# Fitting a nanobody to a willow B3 domain protein

How does a binder grip a surface that is part grease, part charge and part bare backbone? This site, on a TF-B3 domain-containing protein from Salix, poses that problem. Its strands offer hydrophobic side chains and glycines, with arginines and a glutamate nearby.

Target: MEVFNKELKPTDIHHRFSVPSRSLQYIDFAGEFSVDLRVQDSSGELRLIRCRKRHGDYAKPELSKGWRKYVADYELRVGDRVVLLAEEDRRLGSQYRIEAMRTINLFGHEVWGGLPRAN

Starting nanobody: QVQLVESGGGLVQAGGSLRLSCAASGSISGALLMGWYRQAPGKQRELVAAITSNGKTVYADSVKGRFTISRDNAKNTVYLQMNSLKPGDTAVYYCNLLRPGREYDRDYWGQGTQVTVSS

In silico complex, binder last:
């Protein structure tokens, strides 16, 4: 199940990833302001990525701890697309998967290619 | 830094088959995309087929249903199976590897292999 699919903005790269508000319906905070999501990336690595919600109904949640390392490991840049998927049965100790994609122009054809881990 | 060596070209009768191979000097698991392009005398280089790191394929309309691109990460090799060859498929075929980068993606090209289809 798709939790979000977002094109990266400069602030997502340089600061914290701003999570679309509709994604909150797929994340259980268990009454807290933050939760560490167990996330498997496309290389198969299990990661802990912290999702924090801020006070107030207008503040968007964010990915904080663990996000910058993911950006660095995949050498993400503005315009790349990140997809977070929820796992139905949470097998193998992960409850989410994360994927990154980059647009490729092939002589007038546009395709989204999966980004391999750089580091 | 990455060297690409094509093989498998040659002379074949119309209706015949050839399998092209492109061996890379390093791991292809870090490539965003690998592909085959071709250039006939007096024409521009054109896309034939491409495969992304996540296995998505793109084909030129002129080769759909006849050509198949595949990759073998363990052998650091990409293949182009060419069936039902026509005289219009005569060209030099080039292997391409696209490596993702922080600012710019980088292309690597092979030297090319000649395919000649006789009537």
């Amino acid at each position: 199940m798709e939790v979000f699919n977002k094109e990266l903005k400069p602030t997502d790269i340089h600061h914290r990833f701003s999570v679309p508000s509709r994604s909150l319906q797929y994340i259980d905070f268990a009454g807290e302001f933050s939760v560490d999501l167990r996330v498997q990336d496309s290389s198969g690595e299990l990661r802990l990525i912290r999702c924090r919600k801020r006070h107030g109904d207008y503040a968007k949640p964010e990915l904080s701890k663990g996000w910058r390392k993911y950006v660095a490991d995949y050498e993400l840049r503005v315009g790349d697309r990140v997809v977070l998927l929820a796992e139905e049965d949470r097998r193998l100790g992960s409850q989410y998967r994360i994927e990154a994609m980059r647009t490729i122009n092939l002589f007038g054809h546009e395709v989204w290619g999966g980004l391999p881990r750089a580091n | 830094q990455v060297q690409l060596v094509e093989s498998g070209g040659g002379l074949v009768q119309a209706g015949g088959s050839l399998r092209l191979s492109c061996a890379a000097s390093g791991s292809i698991s870090g490539a965003l995309l690998m592909g085959w392009y071709r250039q006939a005398p007096g024409k521009q280089r054109e896309l034939v087929a491409a495969i992304t790191s996540n296995g998505k394929t793109v084909y030129a309309d002129s080769v759909k249903g006849r050509f198949t691109i595949s990759r073998d990460n363990a052998k650091n090799t990409v293949y182009l199976q060419m069936n039902s060859l026509k005289p219009g498929d005569t060209a030099v075929y080039y292997c391409n590897l696209l490596r993702p980068g922080r600012e710019y993606d980088r292309d690597y090209w092979g030297q090319g292999t000649q395919v000649t289809v006789s009537s």

Numbering runs sequentially along each chain, not by an antibody scheme; CDR1, CDR2 and CDR3 are the nanobody's binding loops. Nothing here is measured: every structure and outcome is a prediction.

## Trial 1: G30R, A31M, G101S

Would you keep the variant with G30R, A31M and G101S, or drop it?

Prediction: Keep it; binding improves, and this becomes the running best. In CDR1, Gly30 only grazes target Pro116, whereas Arg30 hydrogen-bonds to the backbone of target Arg117 and Ala118 and rests against Asn119. Met31 stays marginal, and Ser101 in CDR3 preserves backbone hydrogen bonds to target Arg77 and Arg102. Arginine's reach is a plausible cause, though the swaps come together.

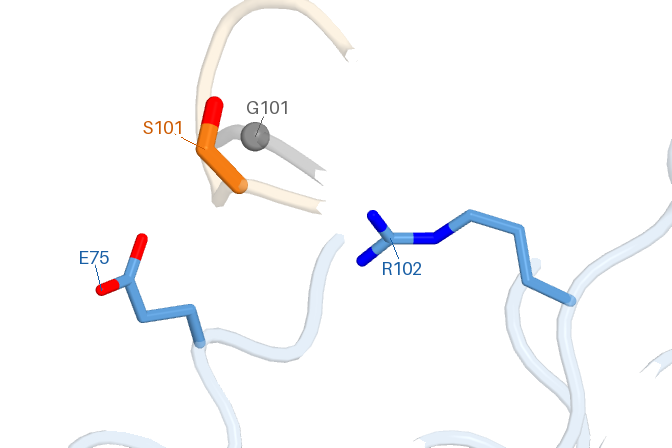
G101S near target Glu75 and Arg102, with the old side chain gray, the new one orange and target residues blue. Only one of the repeated predictions is pictured each time, with dashes for its possible hydrogen bonds; the description keeps to bonds found in a majority of the models.

## Trial 2: S53T, S101R, D105E

Say we engineer in S53T, S101R and D105E. Gain, loss, or no real change?

Prediction: A large loss. CDR2's Ser53 hydrogen-bonds to the backbone of target Gly114; threonine does not. CDR3's Asp105 forms salt bridges with target Arg77 and Arg102; glutamate, despite the same charge, does not. Arg101 trades its backbone bonds for contact with target Ala118, and the pose shifts. These polar links probably need precise geometry.

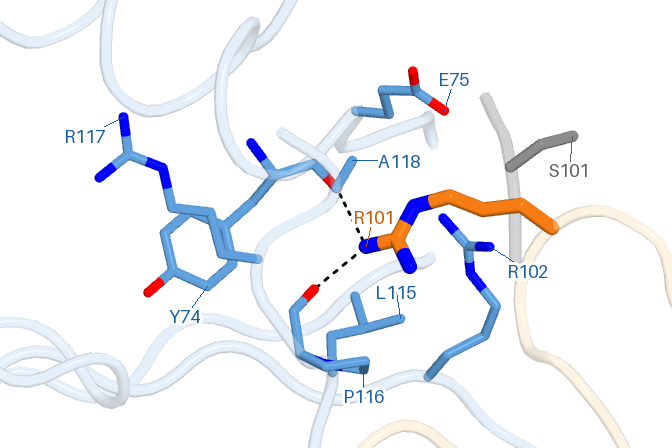
S101R among target Glu75, Arg102 and Ala118.

## Trial 3: S29E, S53G, Y104W

Would a variant with S29E, S53G and Y104W beat the running best?

Prediction: Probably not; it falls short. Gly53, lacking a hydroxyl, loses the bond to target Gly114. Glu29 in CDR1 merely brushes target Ser42, and Trp104 in CDR3 gives up tyrosine's faint contact with target Arg77. Binder Arg30 also releases target Ala118.

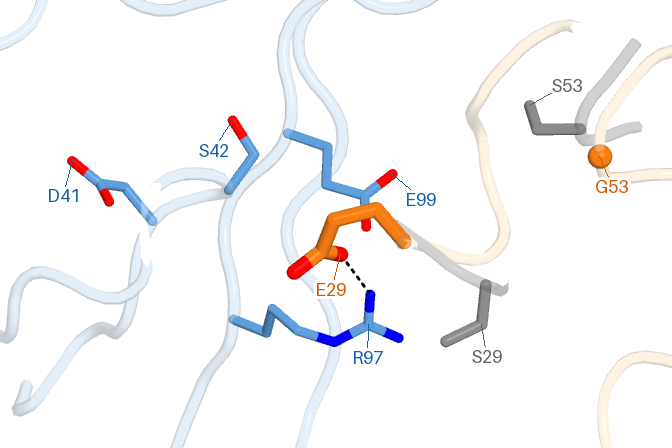
S29E and S53G with target Asp41 and Ser42, the old binder laid onto the new pose.

## Trial 4: S29W, L33W, V58F

Does binding get better or worse with S29W, L33W and V58F?

Prediction: Much worse, with no reliable pose. In the running best, CDR1's Leu33 lies against target Ile104 and Leu106, and CDR2's Val58 against Leu106 and Val111. Three large rings may be more than this surface can accommodate.

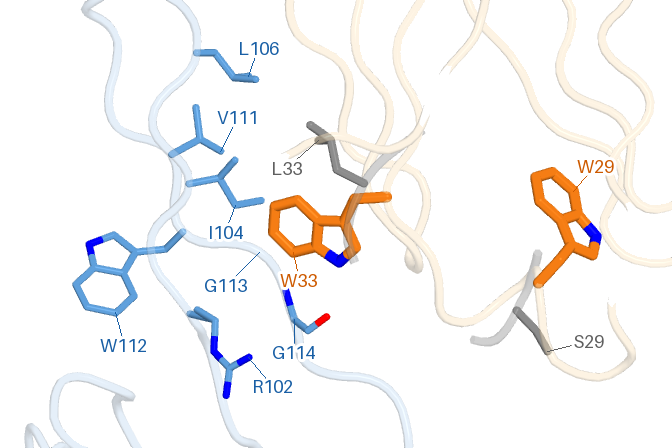
L33W and S29W, laid onto the earlier pose, with target Ile104, Leu106 and Val111.

## Trial 5: L33F, S101E, Y104D

Are L33F, S101E and Y104D likely to make the binder stickier?

Prediction: No, far less sticky. Phe33 retains leucine's partners, but Glu101 loses the backbone bonds to target Arg77 and Arg102, and Asp104 finds no steady contact. Adding acids near arginines does not guarantee salt bridges.

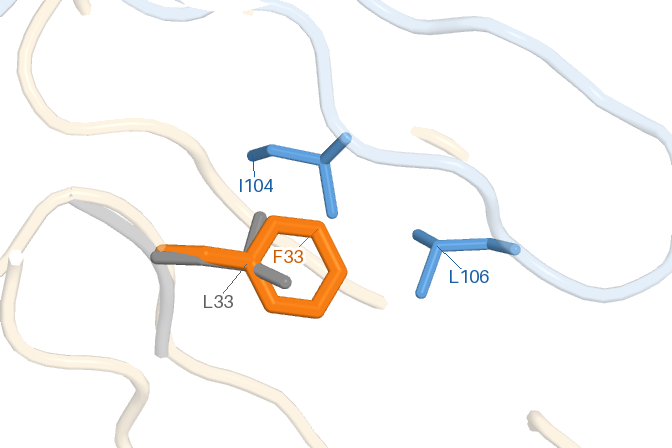
L33F against target Ile104 and Leu106.

## Trial 6: L32V, Y104N

Do L32V and Y104N give the target a stronger partner?

Prediction: No, a much weaker one, which cannot be placed with confidence. CDR1's Leu32 nestles among target Arg102, Ile104, Gly113 and Leu115, and the shorter valine may not span them. Replacing binder Tyr104 could also matter, despite its slight contact.

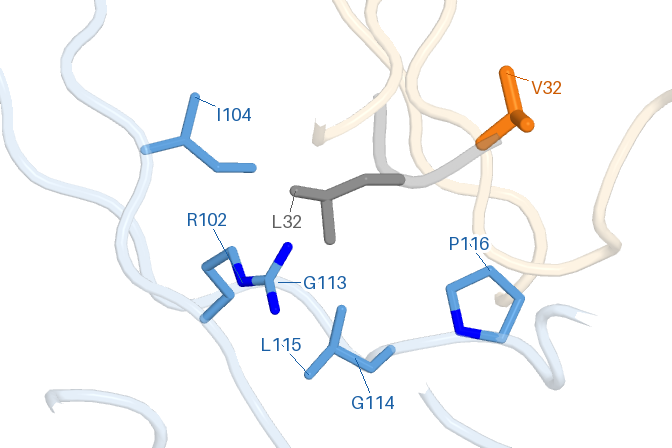
L32V, laid onto the earlier pose, among target Arg102, Ile104, Gly113 and Leu115.

## Trial 7: K56I, E103Y

Would you keep or drop K56I with E103Y?

Prediction: Keep them; binding improves, giving a new running best. In CDR2, Lys56 hardly reaches target Trp112, while Ile56 settles against Val111, and binder Asn54 gains contact with target Gly114. CDR3's Tyr103, like the glutamate, only skims target Arg77. Pairing two hydrophobic side chains seems the likelier benefit.

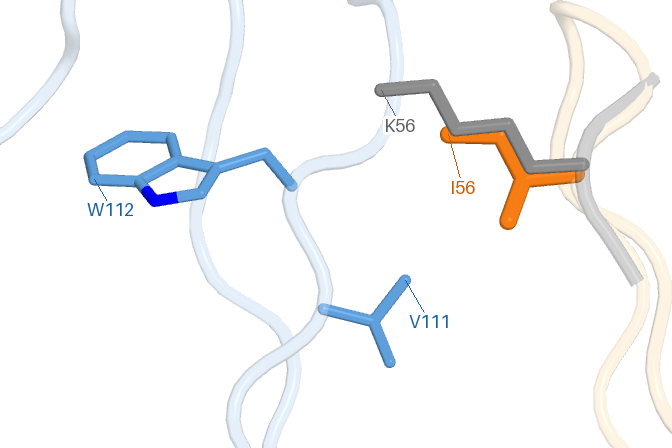
K56I beside target Val111 and Trp112.

## Trial 8: S29V, T52S

Say we introduce S29V and T52S. Gain, loss, or no real change?

Prediction: A large loss, with a different pose. CDR2's Thr52 sits against target Gly113; serine, one methyl smaller, just brushes Val111. Val29 loses serine's faint touch on target Pro116. The methyl may help seat the loop, but neither swap is tested alone.

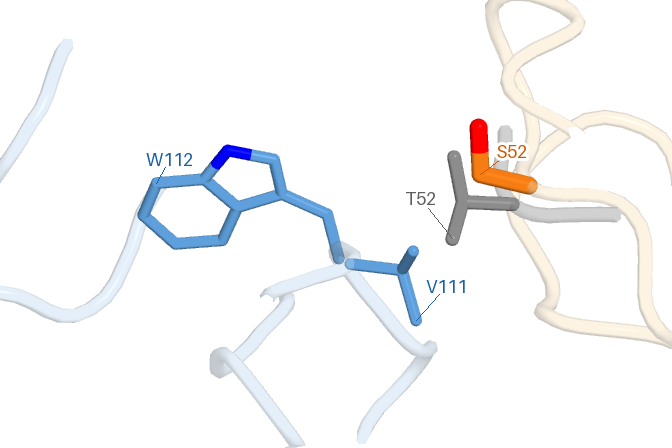
T52S near target Val111 and Trp112, the old binder laid onto the new pose.

## Trial 9: N54L, P100Q, S101Q

Would N54L, P100Q and S101Q beat the running best?

Prediction: No; they fall far short, and no trustworthy pose emerges. Leucine lacks the amide with which Asn54 can bond to the backbone of target Gly114. Glutamine replaces CDR3's rigid Pro100, which lies against target Leu115 and Pro116, next to the backbone bonds of binder Ser101. Both loops may lose their footing.

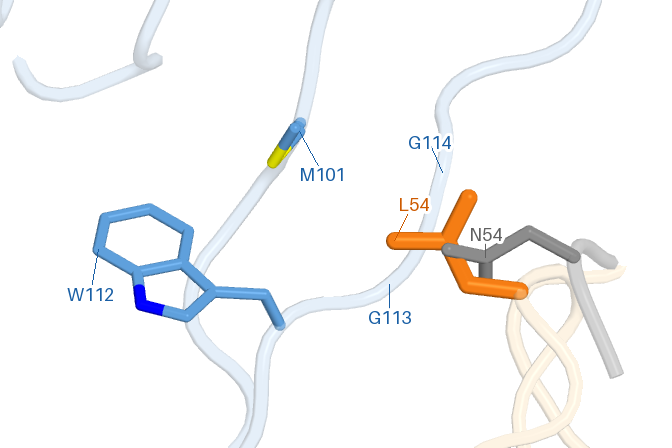
N54L near target Trp112, Gly113 and Gly114.

## Trial 10: N54Y, R99Y, R102D

Is binding better or worse with N54Y, R99Y and R102D?

Prediction: Much worse. Tyr54 spreads over target Met101, Trp112, Gly113 and Gly114 but forfeits the hydrogen bond. In CDR3, Tyr99 makes no steady contact, and Asp102 keeps arginine's backbone bond to target Glu75 while bringing like charges together. Wider contact apparently cannot offset these costs.

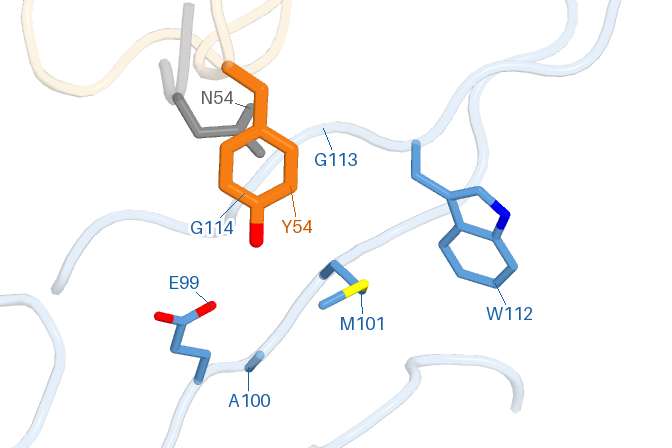
N54Y beside target Met101, Trp112, Gly113 and Gly114.

## Trial 11: R30I, L32E

Are R30I and L32E likely to make the binder stickier?

Prediction: No, far less sticky, and the pose is uncertain. Isoleucine's side chain cannot reproduce Arg30's hydrogen bonds to target Arg117 and Ala118. Glutamate would put a charge into Leu32's largely nonpolar seat, which is probably costly.

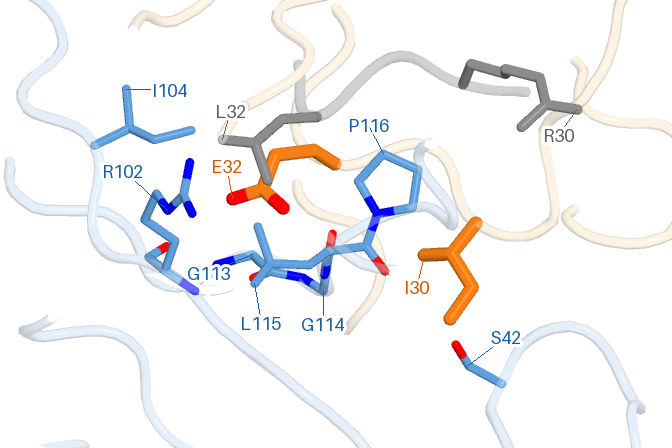
L32E and R30I with target Arg102, Ile104, Leu115 and Pro116.

## Trial 12: S29F, L33I

Do S29F and L33I give the target a stronger partner?

Prediction: No, a much weaker one, without a dependable pose. Isoleucine branches nearer the backbone than Leu33 and may fit target Ile104 and Leu106 less well. Alternatively, Phe29 may disturb CDR1; Ser29's scant contact leaves this unresolved.

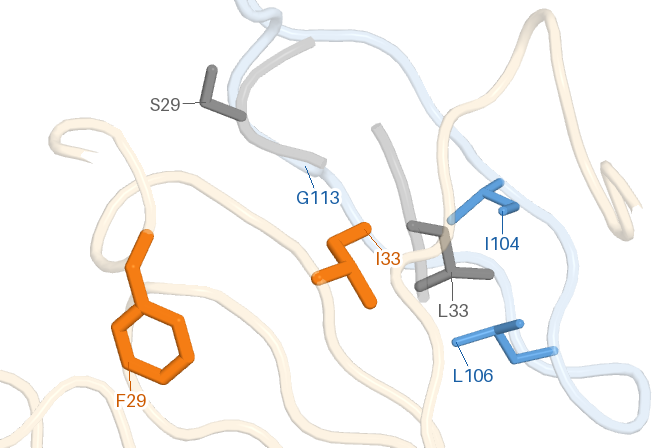
L33I and S29F with target Ile104, Leu106 and Gly113.

## Trial 13: T52I, S101L

Would you keep or drop T52I with S101L?

Prediction: Drop them; binding suffers. Ile52 exchanges target Gly113 for Ile104, Leu106 and Val111, and Leu101 retains its backbone bonds. But binder Asn54 loses its hold on target Gly114, so the extra hydrophobic contact may come at a neighbor's expense.

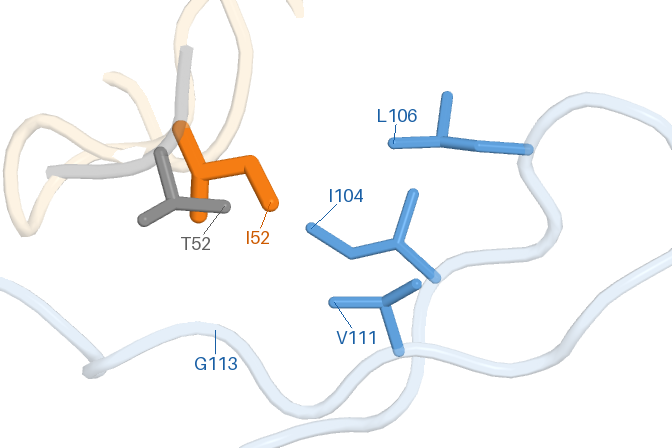
T52I among target Ile104, Leu106, Val111 and Gly113.

## Trial 14: S101D, Y103Q

Say we build in S101D and Y103Q. Gain, loss, or no real change?

Prediction: A loss. Asp101 keeps its backbone bonds, and Gln103 adds one to target Arg77. However, the aspartate sits close to target Glu75, and repulsion may outweigh the addition.

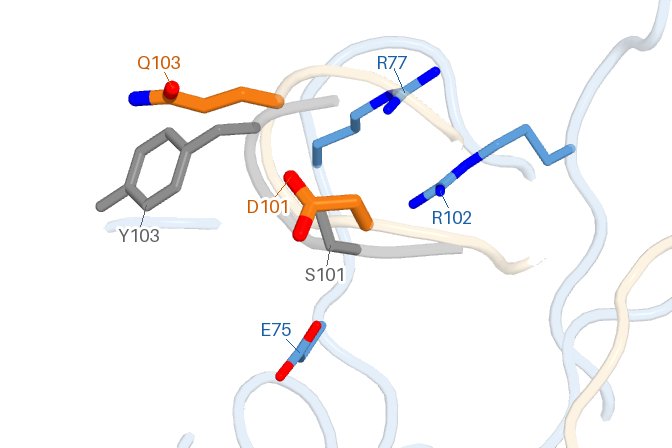
S101D and Y103Q near target Glu75, Arg77 and Arg102.

## Trial 15: S29G, Y103L

Would S29G and Y103L beat the running best?

Prediction: No; they fall far short. Both positions go from marginal contact to nothing steady, and the pose shifts, separating binder Leu32 from target Arg102 and Ile104, and binder Arg30 from target Ala118. Glycine may loosen CDR1; the swapped residues' own contacts explain little.

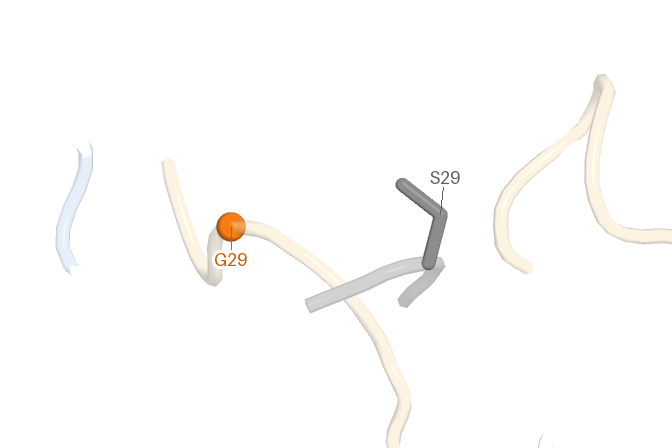
S29G, the old binder laid onto the new pose, with no target residue close enough to draw.

## Trial 16: M34Y, V58A

Does binding get better or worse with M34Y and V58A?

Prediction: Better, and this becomes the running best. Ala58 keeps valine's contact with target Leu106 and adds Phe107, while binder Asn54 gains a bond to the backbone of target Trp112. CDR1 position 34 has no steady contact either way. The smaller alanine may let CDR2 settle closer, though tyrosine could contribute indirectly.

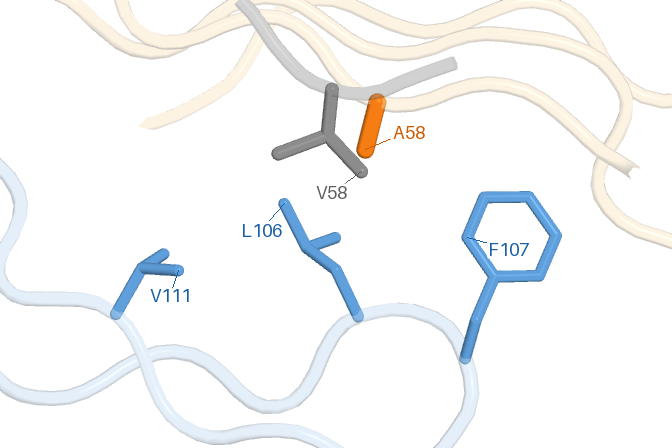
V58A beside target Leu106, Phe107 and Val111.

## Trial 17: L32I, T52N, I56V

Are L32I, T52N and I56V likely to make the binder stickier?

Prediction: No, less sticky. Ile32 trades target Arg102 for Leu115, and Val56 still meets target Val111. Asn52, replacing a lightly touching threonine, bonds to the backbone of target Trp112, but binder Asn54 loses that same link and its packing against target Gly114. The bond seems relocated rather than added.

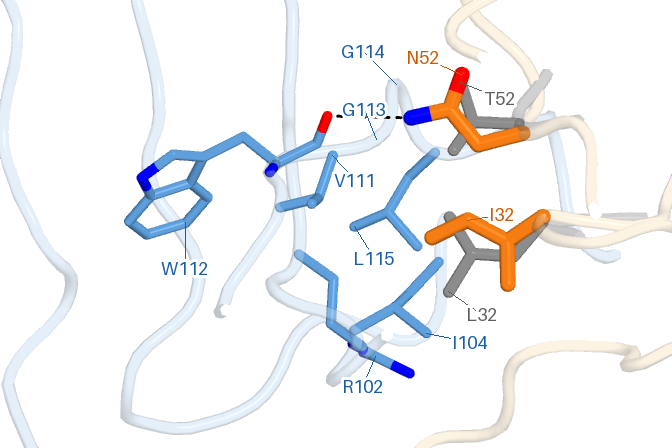
L32I and T52N with target Arg102, Trp112, Gly114 and Leu115.

## What this target wants

The best design comes from trial 16 and carries G30R, A31M, M34Y, K56I, V58A, G101S and E103Y. It is predicted to bind far better than the start, with a confidently modelled interface.

Final nanobody: QVQLVESGGGLVQAGGSLRLSCAASGSISRMLLYGWYRQAPGKQRELVAAITSNGITAYADSVKGRFTISRDNAKNTVYLQMNSLKPGDTAVYYCNLLRPSRYYDRDYWGQGTQVTVSS

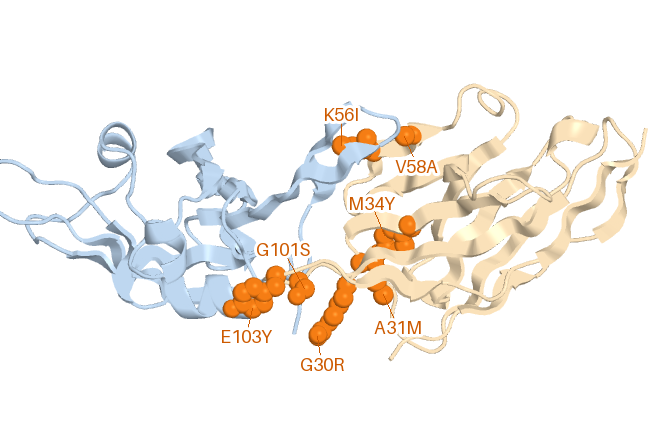
The final complex, target pale blue and binder pale orange, with side chains that differ from the start as orange spheres.

The predictions favor well-fitted hydrophobic side chains: binder Leu32 and Leu33 over target Ile104, Ile56 on target Val111, a small Ala58 by target Leu106 and Phe107, and Pro100 against target Leu115 and Pro116. For the target's exposed backbone, they favor hydrogen-bond donors: binder Arg30 for Ala118, Ser53 for Gly114, and Asn54 for Trp112 and Gly114. At the charged patch, they favor binder Asp105 and a small, neutral Ser101 facing target Arg77 and Arg102, with the binder's own Arg102 beside target Glu75.

They disfavor acids near target Glu75, large rings at binder position 33, and contacts gained at the cost of CDR2's hydrogen bonds. Every variant replacing binder Ser29, Thr52 or Tyr104 also fares worse in the models, even though Ser29 and Tyr104 scarcely reach the target. Because swaps always come in groups, each single-position preference remains an inference.